# Fitting a minibinder to a bacterial toxin

How can a small protein grip a surface where charged and nonpolar groups lie side by side? Covering nonpolar atoms is generally favorable, but a buried charge needs a partner to replace the water it loses. Our target, a toxin from the Terrabacteria group (possibly a single domain of it), poses this problem for a 91-residue minibinder.

Target sequence: MPFGDVVVDPRVSKRHPDVSEHSVHVAWSNVVRFMPREGTDPLRYVAVGYDERGRLLEMVAVLDESDRWHVFHAMKATPKVLHELMLL

Starting binder: MSARDREDLAFLRRMLGAAERGEMTRRQRREAARALARTRDPEVRREALRVFRAVAEVQPGVFGDGASDVSDENLESYVLDYLVELEFLEQ

Folding the sequences together gives this model.
Amino acid sequence: MPFGDVVVDPRVSKRHPDVSEHSVHVAWSNVVRFMPREGTDPLRYVAVGYDERGRLLEMVAVLDESDRWHVFHAMKATPKVLHELMLL
Amino acid sequence: MSARDREDLAFLRRMLGAAERGEMTRRQRREAARALARTRDPEVRREALRVFRAVAEVQPGVFGDGASDVSDENLESYVLDYLVELEFLEQ
């Protein structure tokens, strides 16, 4: 799993009420695959990990100026992201 | 349709060509995402998604590869979460 502190943007759970901030923290600690999204500025990282209910969540984050992972996207994993991460 | 929805629809229609040419700026993408976020009008929603499907196809760094092929619901989720990122970076 990627090292460093995690900050979950509270707007993630507002937009995806079935995915809580807790679910994101758990999924980040259980990351299966983590890769940079080439060509992005700031560099975005895409990850998938299992939450407390065993769901596979996709997440997108950036490292902030304090070297914390700012997660601004999280939802149930889609085939698109699984392909991007070479898991399909 | 509200006066805001009419303005947003006109803006989105103007943006479609730029989106298809890969020429939408980050500011323009932010304004288009705001239009999607605030609207309840199905025509504004449809046009915003049309713009962002073009963005996804032509500028894959915005949403990652394959985003132009996802459902409308998933694309909308990507766009609205992208707005969270854009507003975080706007500072």

All structures and binding effects here are computed, not measured. Each design mutates the reference, meaning the best binder so far, and is compared with it.

## Design 1: D65S/V84I

Binder D65 lies in a loop and V84 in helix 4. The starting binder has no reliable placement on the target, so their contacts are unknown. With D65S/V84I, predicted affinity increases greatly, and this design becomes the reference.

A defined complex emerges, with I84 against target D9, R11, V12 and F72, and S65 grazing target K80 and E84. The larger isoleucine may fill its patch better, and losing aspartate may ease repulsion from target E84, but the two effects cannot be separated.

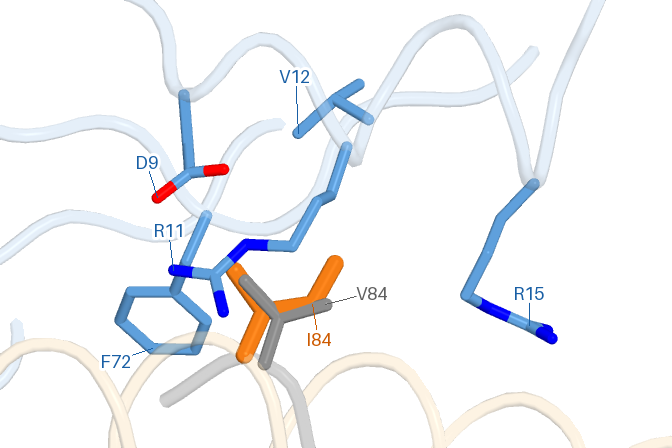
V84I beside target D9, R11, V12, R15 and F72, with the old side chain gray, the new one orange and target residues blue. Each close-up shows one of several predicted models, with close polar atoms joined by dashes; only those that persist from model to model count as bonds in the text.

## Design 2: D81P/F88T

In helix 4, binder D81 forms a salt bridge with target R15 and hydrogen bonds with H16 and H73, while F88 rests on target H70. The predicted result is a large loss of binding relative to the reference.

No credible pose remains. Proline removes the charge and tends to break helices, while threonine offers less packing surface than phenylalanine. Either could be responsible.

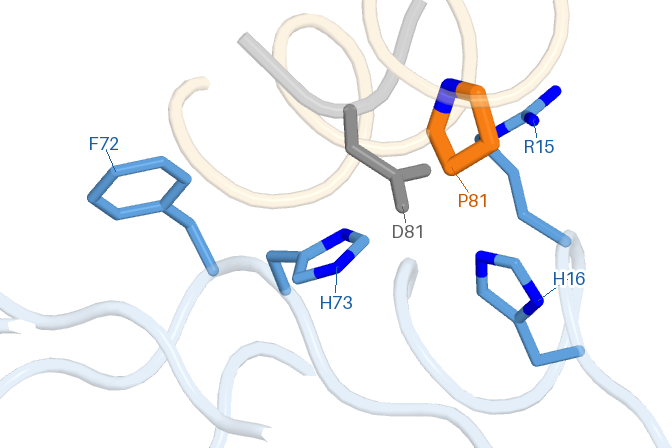
D81P overlaid on the reference pose, near target R15, H16, F72 and H73.

## Design 3: I84D

Binder I84 sits against target D9, R11, V12 and F72. In terms of computed binding, I84D is a long step backward.

The complex is no longer well defined. Aspartate probably fails because it puts a charge against nonpolar V12 and F72 of the target, close to the like charge of D9.

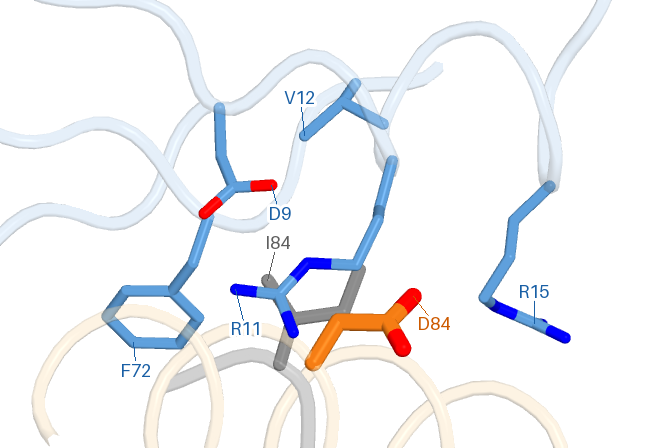
I84D overlaid on the reference pose, among target D9, R11, V12, R15 and F72.

## Design 4: D81T/L89F

Binder D81 engages target R15, H16 and H73, and L89, near the end of helix 4, touches target P42. D81T/L89F is modelled as a strongly affinity-reducing change.

The binder has no dependable placement. Threonine cannot keep the salt bridge, a plausible cause, although the bulkier F89 may contribute.

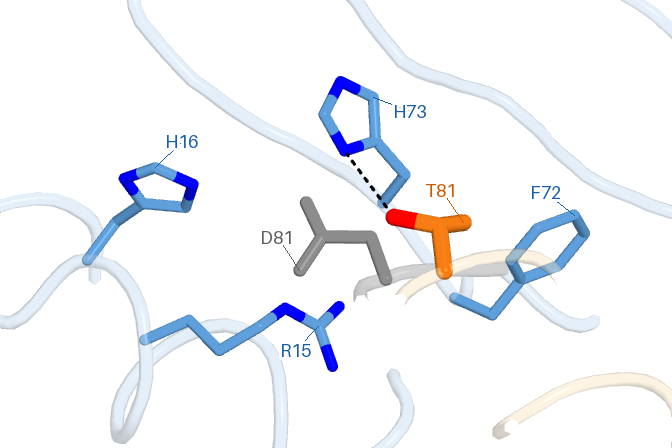
D81T with target R15, H16, F72 and H73.

## Design 5: E85D/F88R

In helix 4, binder E85 pairs with target R44 and lies against F72, while F88 contacts target H70. With E85D/F88R, affinity is expected to fall sharply.

The pose becomes uncertain. Aspartate may be too short for glutamate's contacts, and arginine trades an aromatic face for a charge that is costly to bury.

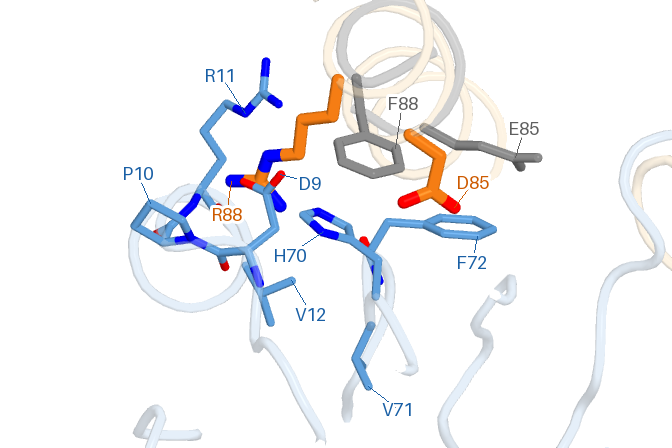
E85D/F88R overlaid on the reference pose, with target residues including R11, V12, H70 and F72.

## Design 6: A67G/F88A

Binder loop residue A67 brushes target K80, and F88 leans on target H70. Computed binding shows a heavy loss against the reference.

No clear binding mode survives. Removing the ring of F88 is a likely cause, though glycine may also loosen the loop.

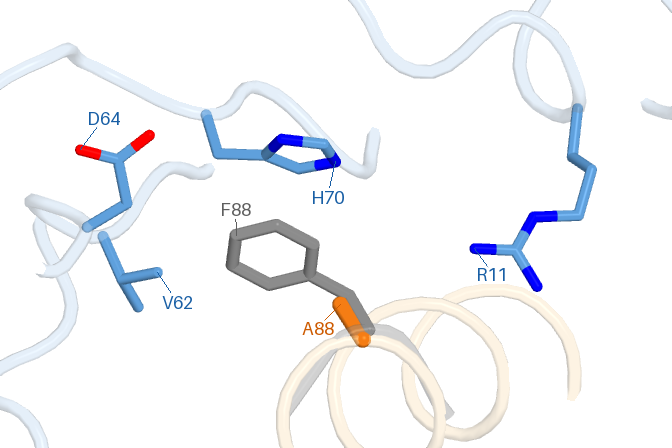
F88A overlaid on the reference pose, near target R11, V62, D64 and H70.

## Design 7: S65A/D81E

Binder S65 lightly touches target K80 and E84, while D81 bonds to target R15, H16 and H73. For predicted binding, S65A/D81E is a major setback.

The binder cannot be placed reliably, even though its charge is unchanged. Glutamate's extra methylene may misalign the polar network, or the loop may need serine's hydroxyl.

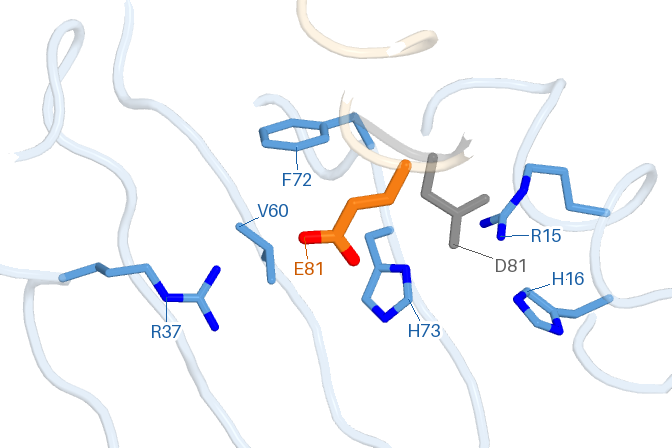
D81E with target residues including R15, H16 and H73.

## Design 8: S65F

Binder S65, at the fringe of target K80 and E84, now changes alone. S65F is predicted to reduce affinity greatly.

F65 packs against target K80, and binder S77 gains a backbone hydrogen bond to target R15. However, K80 loses its hydrogen bond with the binder's F63 backbone and its packing with binder Y78. The ring seems to displace better interactions than it supplies.

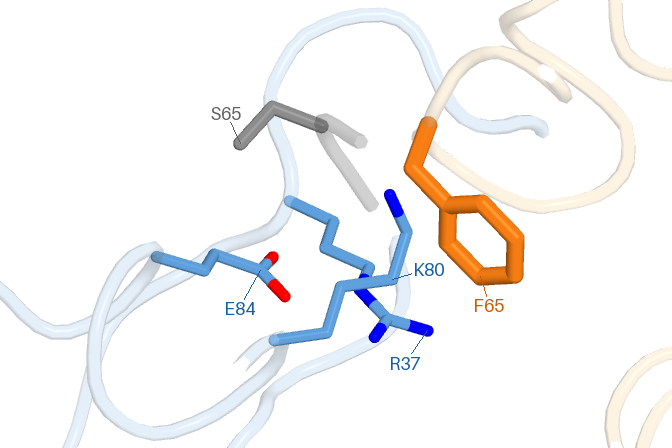
S65F near target R37, K80 and E84.

## Design 9: V62I/A67I

In the binder loop, V62 hydrogen-bonds through its backbone to target R44, and A67 just reaches target K80. With V62I/A67I, predicted affinity rises greatly, making this the reference.

I62 keeps the backbone bond and I67 packs against target K80. Binder S65 and S77 gain backbone bonds to target K80 and R15, respectively, and D81 settles against target H16, although G61 loses its bond to target R44. The larger side chains may seat the loop better, but neither can be credited alone.

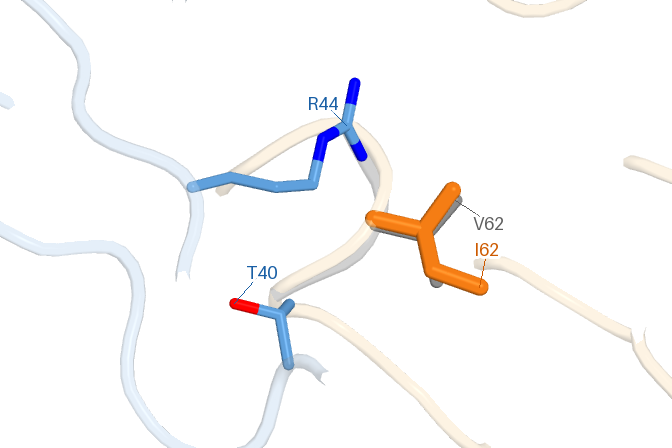
V62I beside target T40 and R44.

## Design 10: G66N

Binder loop residue G66 makes only glancing contact with target K80. The modelled result for G66N is a large loss of binding.

N66 finds no stable partner, and the binder shifts. Its R26 and R29 form salt bridges with target D41, but backbone bonds from I62 and F63 to target R44 and R37 disappear. Glycine may allow a loop shape that a side chain disturbs.

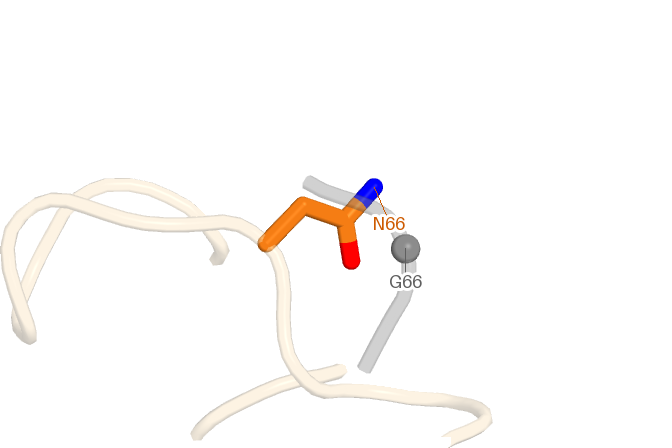
G66N with the reference binder overlaid on the new pose and no target residue near enough to draw.

## Design 11: S65K/F88Y

The backbone of binder S65 bonds to target K80, and F88 lies against target D64 and H70. In predicted binding, S65K/F88Y falls far behind the reference.

No trustworthy pose is found. Lysine may repel target K80, and tyrosine's hydroxyl may fit poorly where the ring packs.

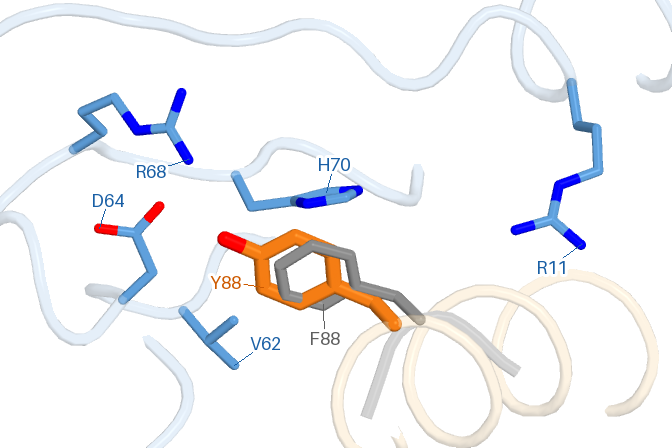
F88Y among target R11, V62, D64, R68 and H70.

## Design 12: E85F

Binder E85 forms a salt bridge with target R44 and touches F72. E85F is predicted to be an affinity-enhancing change and becomes the reference.

F85 packs against target P42, R44, V62 and F72. Binder Y78 gains hydrogen bonds to target E58 and T78, and F88 reaches target V62, while some contacts lapse, including that of I67 with target K80. Covering this largely nonpolar patch is apparently worth more than the salt bridge.

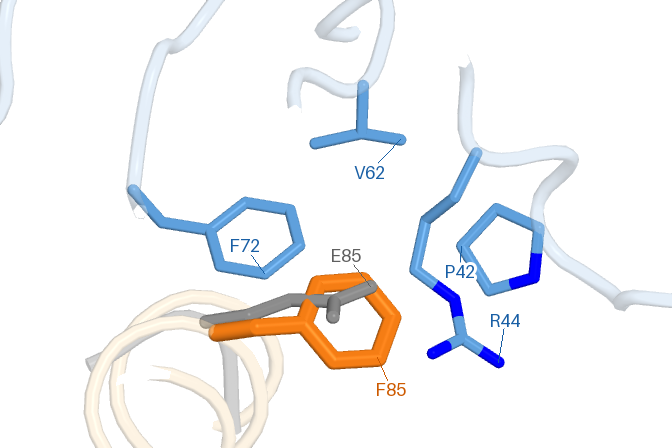
E85F with target P42, R44, V62 and F72.

## Design 13: G64Y/G66Y

In the binder loop, G64 skims target R37, K80 and E84, and G66 skims K80. With G64Y/G66Y, affinity is expected to drop steeply.

Y64 packs against target R37 and Y66 against K80, but both target residues lose their bonds to the binder's F63 backbone. As with S65F, bulk seems to compete with backbone hydrogen bonding.

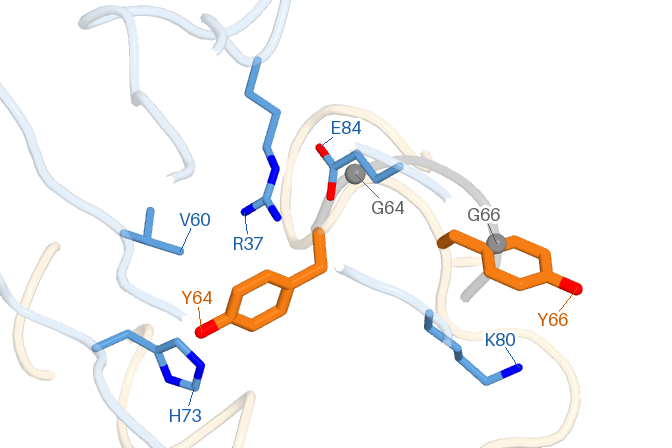
G64Y/G66Y near target R37, V60, H73, K80 and E84.

## Design 14: S65F/I84D

Binder S65 bonds through its backbone to target K80, and I84 covers target D9, R11, V12 and F72. Computed binding is far weaker than the reference's.

F65 hardly reaches target R37. D84 contacts target R11 and forms a salt bridge with R15, while binder D81 loses its own bridge to R15. The two aspartates may compete for one arginine, and each mutation is also unfavorable alone.

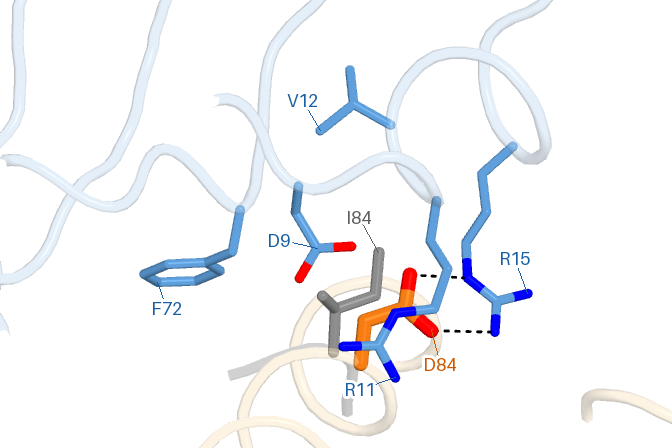
I84D with target D9, R11, V12, R15 and F72.

## Design 15: R26N/G66Q

Binder R26, in helix 2, hydrogen-bonds to the backbone of target D41, and G66 grazes target K80. In terms of modelled binding, R26N/G66Q is a large step backward.

The placement becomes unreliable. Asparagine may not reach target D41, but design 10 suggests that losing the glycine could suffice.

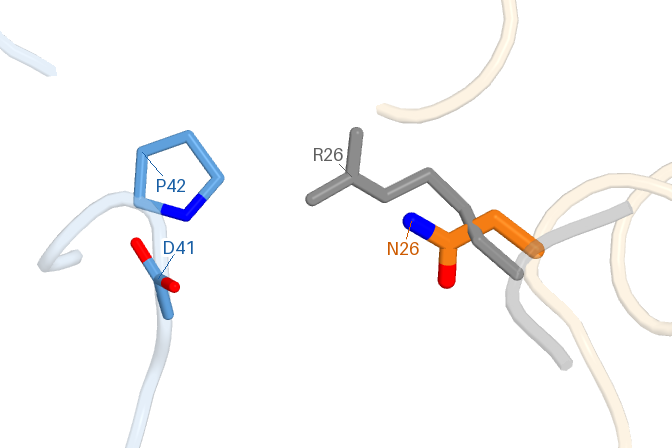
R26N beside target D41 and P42.

## Design 16: Y78A/Y82F

In helix 4, binder Y78 hydrogen-bonds to target E58 and T78 and packs against H73 and K80. Binder Y82 only brushes target R44 and F72. Y78A/Y82F is computed to be strongly affinity-reducing.

No convincing complex forms. Losing the ring and hydroxyl of Y78 is the likelier cause, though Y82F is not tested alone.

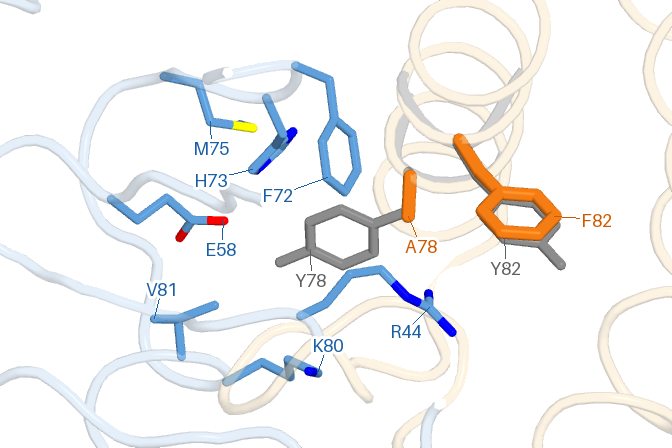
Y78A/Y82F overlaid on the reference pose, with target residues including R44, E58, F72, H73 and K80.

## What this target wants

The best binder is design 12, which carries V62I/D65S/A67I/V84I/E85F. It has a confidently modelled interface and far better predicted binding than the start.

Final sequence: MSARDREDLAFLRRMLGAAERGEMTRRQRREAARALARTRDPEVRREALRVFRAVAEVQPGIFGSGISDVSDENLESYVLDYLIFLEFLEQ

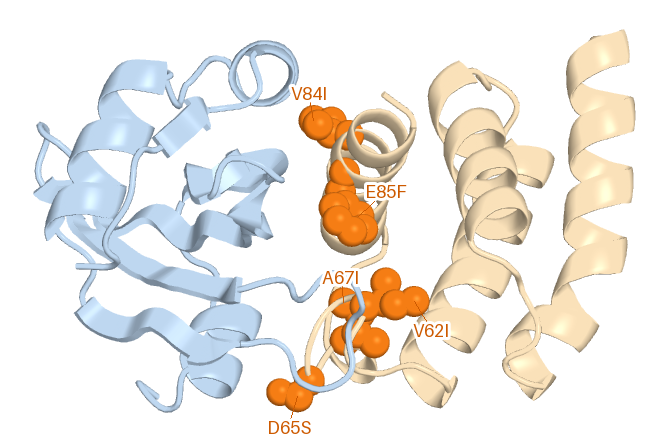
The final complex, with the target pale blue, the binder pale orange and side chains that differ from the start as orange spheres.

The predictions favor a nonpolar face on binder helix 4, with isoleucine at 84 against target V12 and F72, and phenylalanine at 85 across target P42, R44, V62 and F72. Single mutations support both choices. They also favor keeping binder D81 for target R15, H16 and H73, binder Y78 for target E58 and T78, and binder F88 for target V62, D64 and H70, although that evidence comes from paired mutations.

In the binder loop, the predictions favor a backbone free to hydrogen-bond with target R37, R44 and K80, with small G64, S65 and G66 flanked by isoleucines at 62 and 67. They disfavor bulk in the middle of this loop, a negative charge at binder position 84, and new side-chain contacts made at the expense of the loop's backbone bonds.